# Side-chain replacements in a minibinder against Pantoea TolA

The surface this binder covered was a largely hydrophobic helix face, the loop leading into it, and a neighboring strand. It belongs to a cell envelope integrity TolA C-terminal domain-containing protein from Pantoea. All structures and outcomes here were model predictions, untested in the lab.

Target sequence: MKKTLTFICLILLAGCQTHTKQTPGKALSFPTALEIKNQCESETPQQVGSRELHVWMCQSVTAIESRFFDADKYQGKTCDIVITQPLGMQPTNVNAEGGDPALCTVALEATEQAINSGTFPMRPATLKDKFILHFAPEGG

Starting binder, 65 residues: MSFLKDYLENLFKKKVSNKKELKEYKASLEFLYKFFSNRFFLYSIGKEEIEKIEKALEEVAKKLQ

The binder's first two helices lay against target H54, M57 and their neighbors, while its following loop reached target V61, E65 and the strand around F135. Each variant was compared with the parent, meaning the best design up to that point. Replaced residues are always the binder's.

## E24->A

E24, in helix 2, only grazed target Q47, V48 and G49. The variant's predicted affinity stayed about level with the parent's, so the parent remained. Alanine grazed the same residues, suggesting that the carboxylate contributed little.

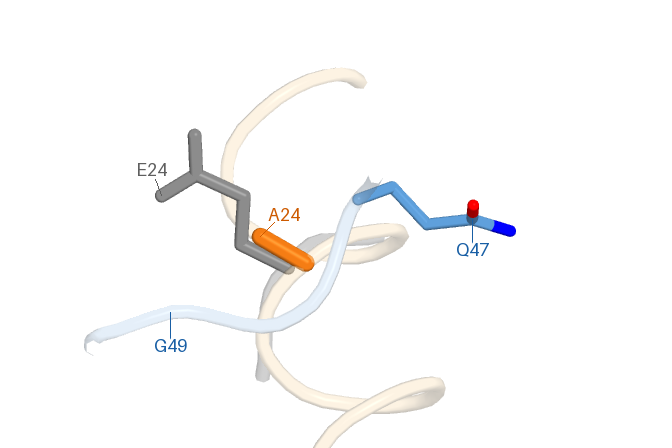
E24->A near target Q47 and G49, with the old side chain gray, the new one orange and target residues blue. Dashes in these pictures mark polar contacts in a single prediction; the text counts only contacts that most of the models share.

## E24->T/S28->F/S44->R

E24 skimmed the target loop, S28 hydrogen-bonded to target G49's backbone, and S44 rested against target A136. Predicted affinity was severely compromised, and the variant was dropped. No reliable binding arrangement emerged. Phenylalanine may have crowded the small serine's site, but the replacements were not separated.

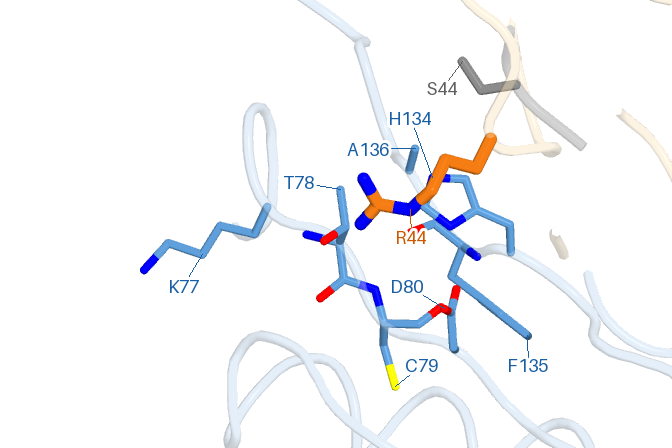
S44->R laid onto the parent's pose, near target H134, F135 and A136.

## F31->Y

F31, in helix 2, lay against target T44 and H54. In the model, F31->Y enhanced affinity, and this became the parent. Tyrosine kept those contacts, reached target P45 and hydrogen-bonded to target H54's backbone. A hydroxyl probably suited this polar edge, though binder F3 also gained a backbone bond to target I132.

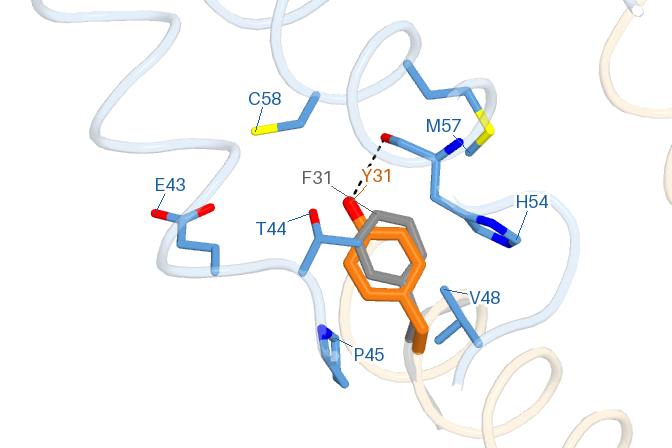
F31->Y among target T44, P45 and H54.

## R39->S

In this parent, loop residue R39 only brushed target E43, C58, V61, T62 and E65. Introducing serine was predicted to lower binding sharply, and it was discarded. The model could no longer place the binder reliably. Such light contacts hardly explain that, although arginine's charge may have complemented the glutamates; it had paired with target E65 at the start.

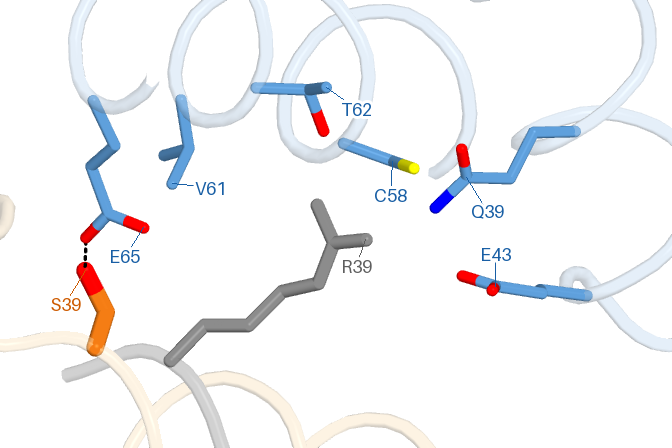
R39->S near target E43, V61 and E65.

## Y31->Q

Y31 touched target T44, P45 and H54, with a hydrogen bond to the last one's backbone. The glutamine sequence bound more loosely in the model and was set aside. Q31 kept only contact with target H54, suggesting that a polar group could not substitute for a broad ring.

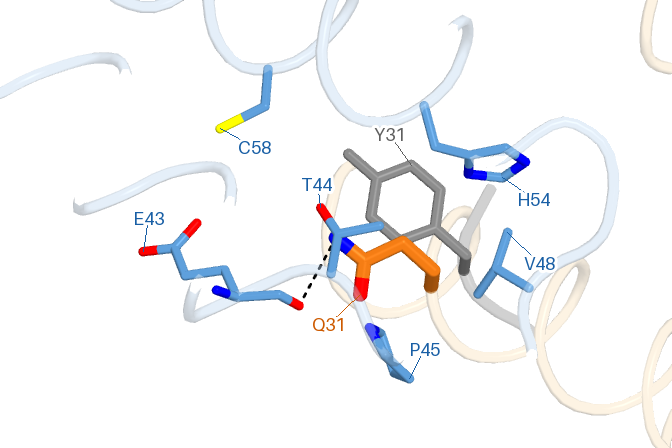
Y31->Q beside target T44, P45 and H54.

## L32->I

L32, in helix 2, leaned on target M57. The replacement boosted predicted affinity and was carried forward. I32 had no consistent target contact, but binder Y43 regained a hydrogen bond to target S60 that had disappeared with F31->Y. The benefit may have been indirect, through a shift in the binder's seating.

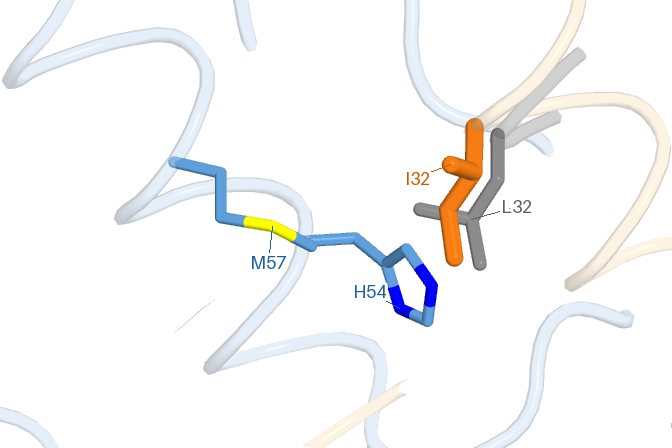
L32->I near target H54 and M57.

## N38->T

Loop residue N38 made no lasting contact with the target. Predicted affinity stayed roughly level, and the parent was retained. Threonine made none either, as expected for a position outside the interface.

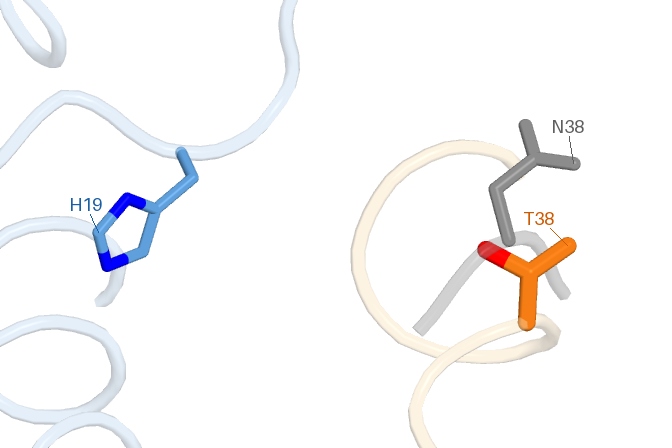
N38->T with target H19.

## F3->Q/A27->V/S28->N

F3 nestled against target W56, M57, L127 and L133, with a backbone bond to I132. A27 touched target Q47 and V48, and S28 bonded to target G49's backbone. Computed affinity was badly compromised, so none was kept. No dependable complex was predicted. Putting glutamine in a hydrophobic patch could have been responsible, as could enlarging the small residues.

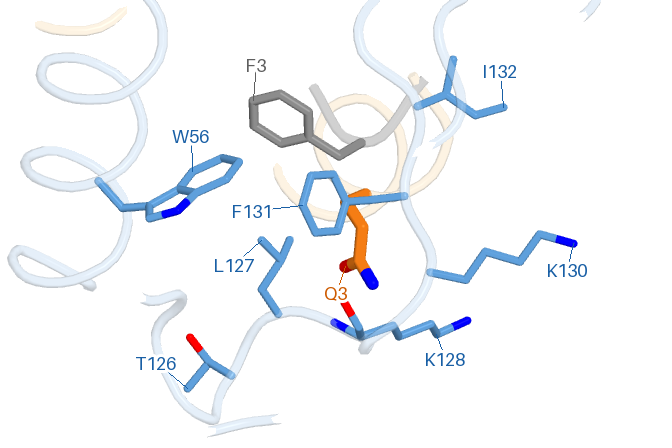
F3->Q near target W56, L127 and I132.

## Y7->F/Y31->F/F40->G

Y7 touched target L53 and hydrogen-bonded to H54. Y31 touched target P45 and bonded to T44 and the H54 backbone, while F40 skimmed target P137 to G139. The combination enhanced modelled affinity and became the parent.

Both new phenylalanines reached target M57, as did binder I32. G40 formed a backbone bond with target E138, and binder S28 switched its bond from target G49 to H54. Better nonpolar burial or a more pliable loop may have helped. No replacement can take sole credit, but the Y31 hydroxyl was evidently dispensable here.

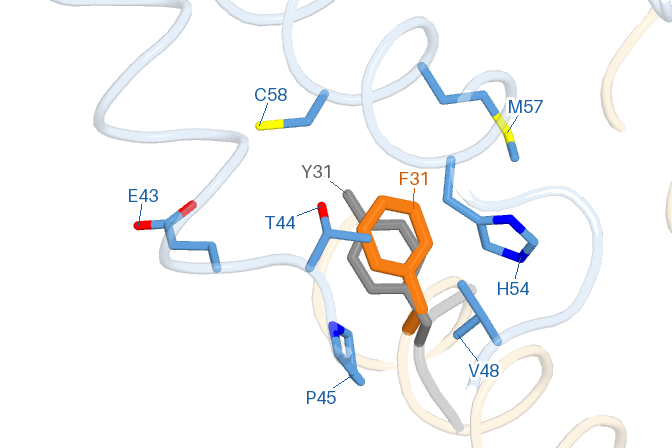
Y31->F among target T44, H54 and M57.

## Y43->I

Loop residue Y43 lay against target S60, V61 and L133, hydrogen-bonding to S60 and, backbone to backbone, to H134. Isoleucine was predicted to leave binding about intact, and the parent stood. I43 merely grazed target H134, so tyrosine's many contacts apparently overstated its importance.

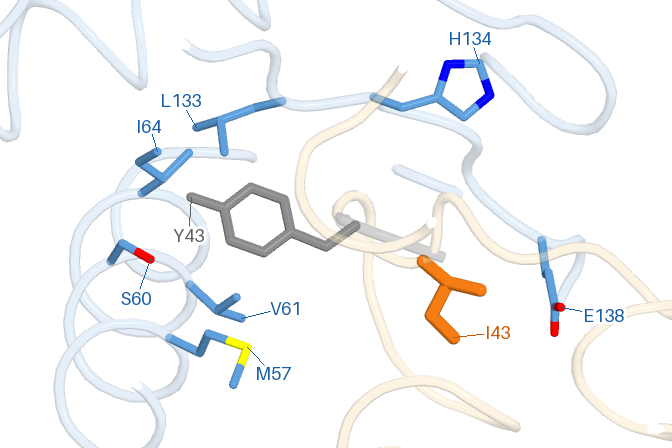
Y43->I near target S60, V61, L133 and H134.

## Y43->S

Serine next replaced the same tyrosine, which spanned target S60, V61, L133 and H134. This sequence bound with much the same computed tightness and was not adopted. S43 kept the backbone bond to target H134, and binder L42 reached target L133, perhaps compensating for the missing ring.

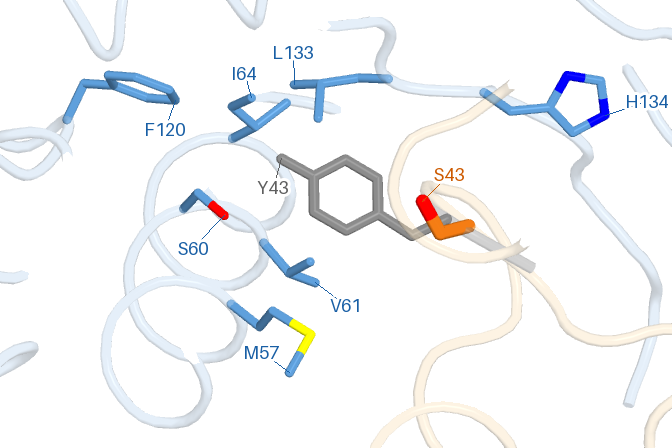
Y43->S near target S60, L133 and H134.

## F7->M

F7, in helix 1, covered target L53, H54 and M57. Methionine compromised predicted affinity and was rejected. M7 lost touch with target M57, as did binder I32. A flexible chain probably filled this site less well than a flat ring.

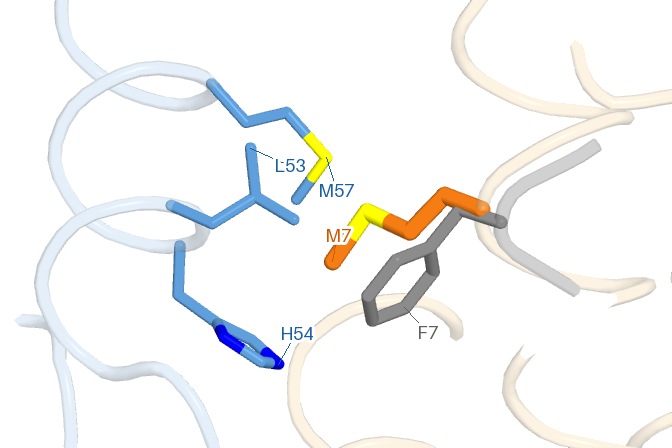
F7->M against target L53, H54 and M57.

## F3->P/R39->K/F41->H

F3 touched target W56, M57 and L133 and bonded to the I132 backbone. R39 touched target V61 and formed a salt bridge with E65. F41 contacted target E65, F68, A71 and P137, with a backbone bond to A136. Predicted affinity sank far below the parent's, and the variant was abandoned.

P3 sat against target L127, K128 and F131 instead, K39 had no lasting contact, and H41 held only target E65, with a hydrogen bond. Proline lacks both the ring and the amide hydrogen of phenylalanine, making it a plausible but unproven culprit.

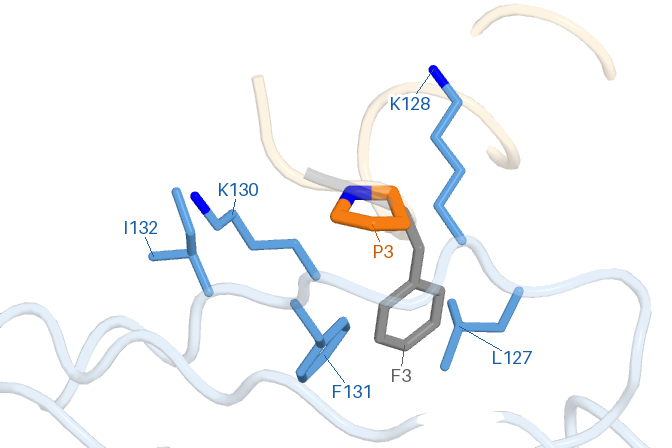
F3->P near target L127, K128 and F131, with the old binder laid onto the new pose.

## F41->D

F41 spread across target E65, F68, A71 and P137 and bonded to the A136 backbone. Predicted affinity was essentially unaltered, and the parent stayed. D41 sat near the like-charged target E65, but binder L42 took over the F68 contact and A136 bond, which may have offset the loss.

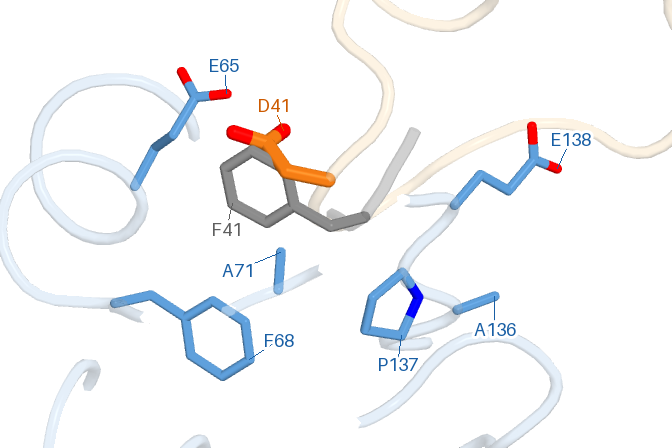
F41->D near target E65, F68 and P137.

## F31->R

F31 rested on target T44, H54 and M57. Arginine greatly diminished modelled affinity and was not kept. The binder had no trustworthy placement, probably because a charged, flexible chain suited this site poorly. Like glutamine's result, this pointed to a need for a ring.

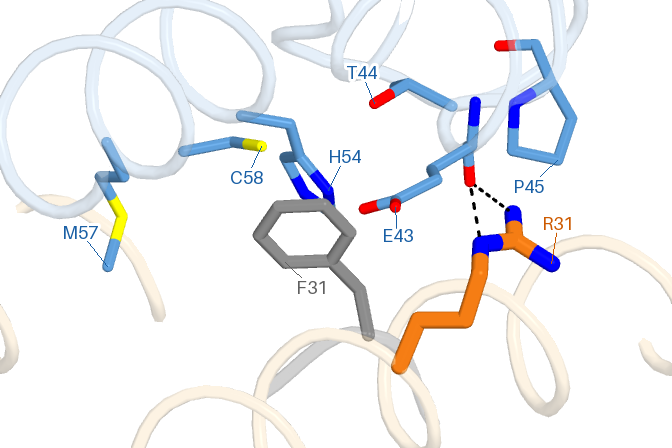
F31->R near target T44, H54 and M57.

## A27->W

A27, in helix 2, sat against target Q47 and V48. Introducing tryptophan was predicted to lower binding steeply, so alanine stayed. W27 touched target P45 and V48, but its bulk probably disturbed the helix's close approach to that loop.

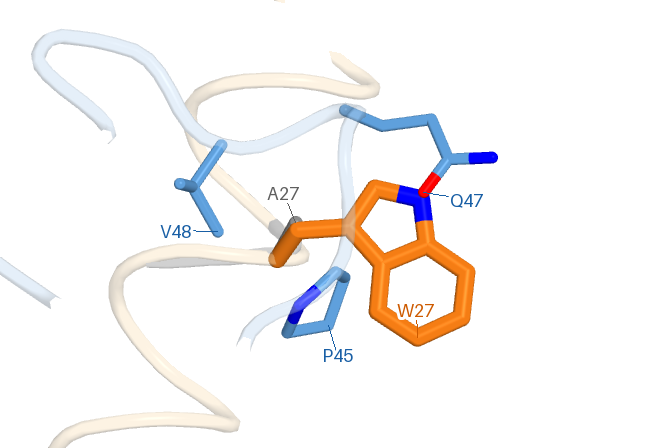
A27->W by target P45, Q47 and V48, with the old binder laid onto the new pose.

## E24->P/F31->Y/Y43->F

E24 skimmed target Q47 to G49, F31 touched target T44, H54 and M57, and Y43 bonded to target S60 and H134. This sequence bound far more loosely in the model and was discarded.

P24 touched target V48 and made a backbone bond with G49, Y31 bonded to target T44, and F43 lay on target V61, I64, H134 and F135. These contacts do not explain the drop. Proline may have distorted helix 2, since Y31 had helped earlier and position 43 had been tolerant, but it was never tried alone.

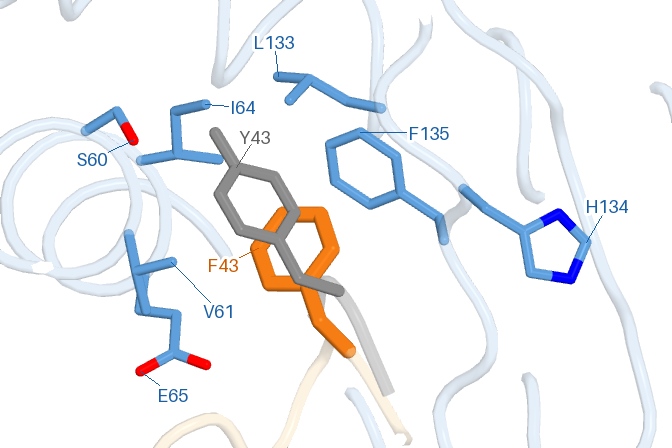
Y43->F among target V61, I64, H134 and F135.

## L42->A

Loop residue L42 contacted target V61, I64, E65 and F135. The replacement boosted predicted affinity and became the parent. A42 kept only target I64 and E65, but binder Y43 reached target I64 and bonded to the M57 backbone, while binder F31 gained target C58. Trimming leucine probably let its neighbor settle closer, although binder A27 and G40 lost their contacts.

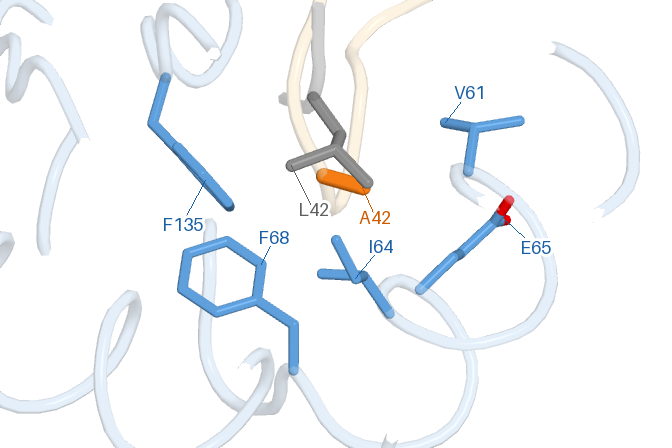
L42->A near target V61, I64, E65 and F135.

## What the predictions favor for this target

The L42->A variant was the best overall, with a confidently modelled interface and far better predicted binding than the start. It carried Y7->F/L32->I/F40->G/L42->A, position 31 having returned to phenylalanine.

Final binder: MSFLKDFLENLFKKKVSNKKELKEYKASLEFIYKFFSNRGFAYSIGKEEIEKIEKALEEVAKKLQ

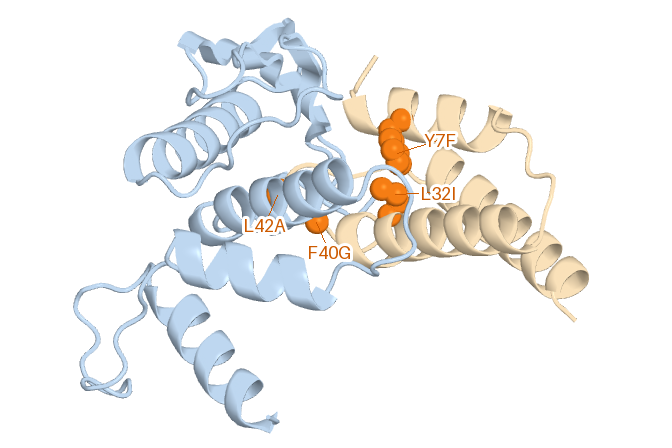
The final complex, with the target pale blue, the binder pale orange and side chains that differ from the start as orange spheres.

The predictions favored a hydrophobic cluster around target H54 and M57, with aromatic rings at binder positions 7 and 31 and isoleucine at 32. Binder F3 covered target W56, L127 and L133, while binder F35 and F36 extended the cluster to target C58 and V61. F3 and the small S28 were only replaced in combinations, and F35 and F36 never, so their importance is inferred.

In the binder's loop, the predictions favored arginine at 39 and alanine at 42, with glycine at 40 supported only as part of a combination. Positions 38, 41 and 43 tolerated the single replacements tried. The things to avoid were bulk at 27, glutamine or arginine at 31, methionine at 7, serine at 39 and, less certainly, proline in the helices.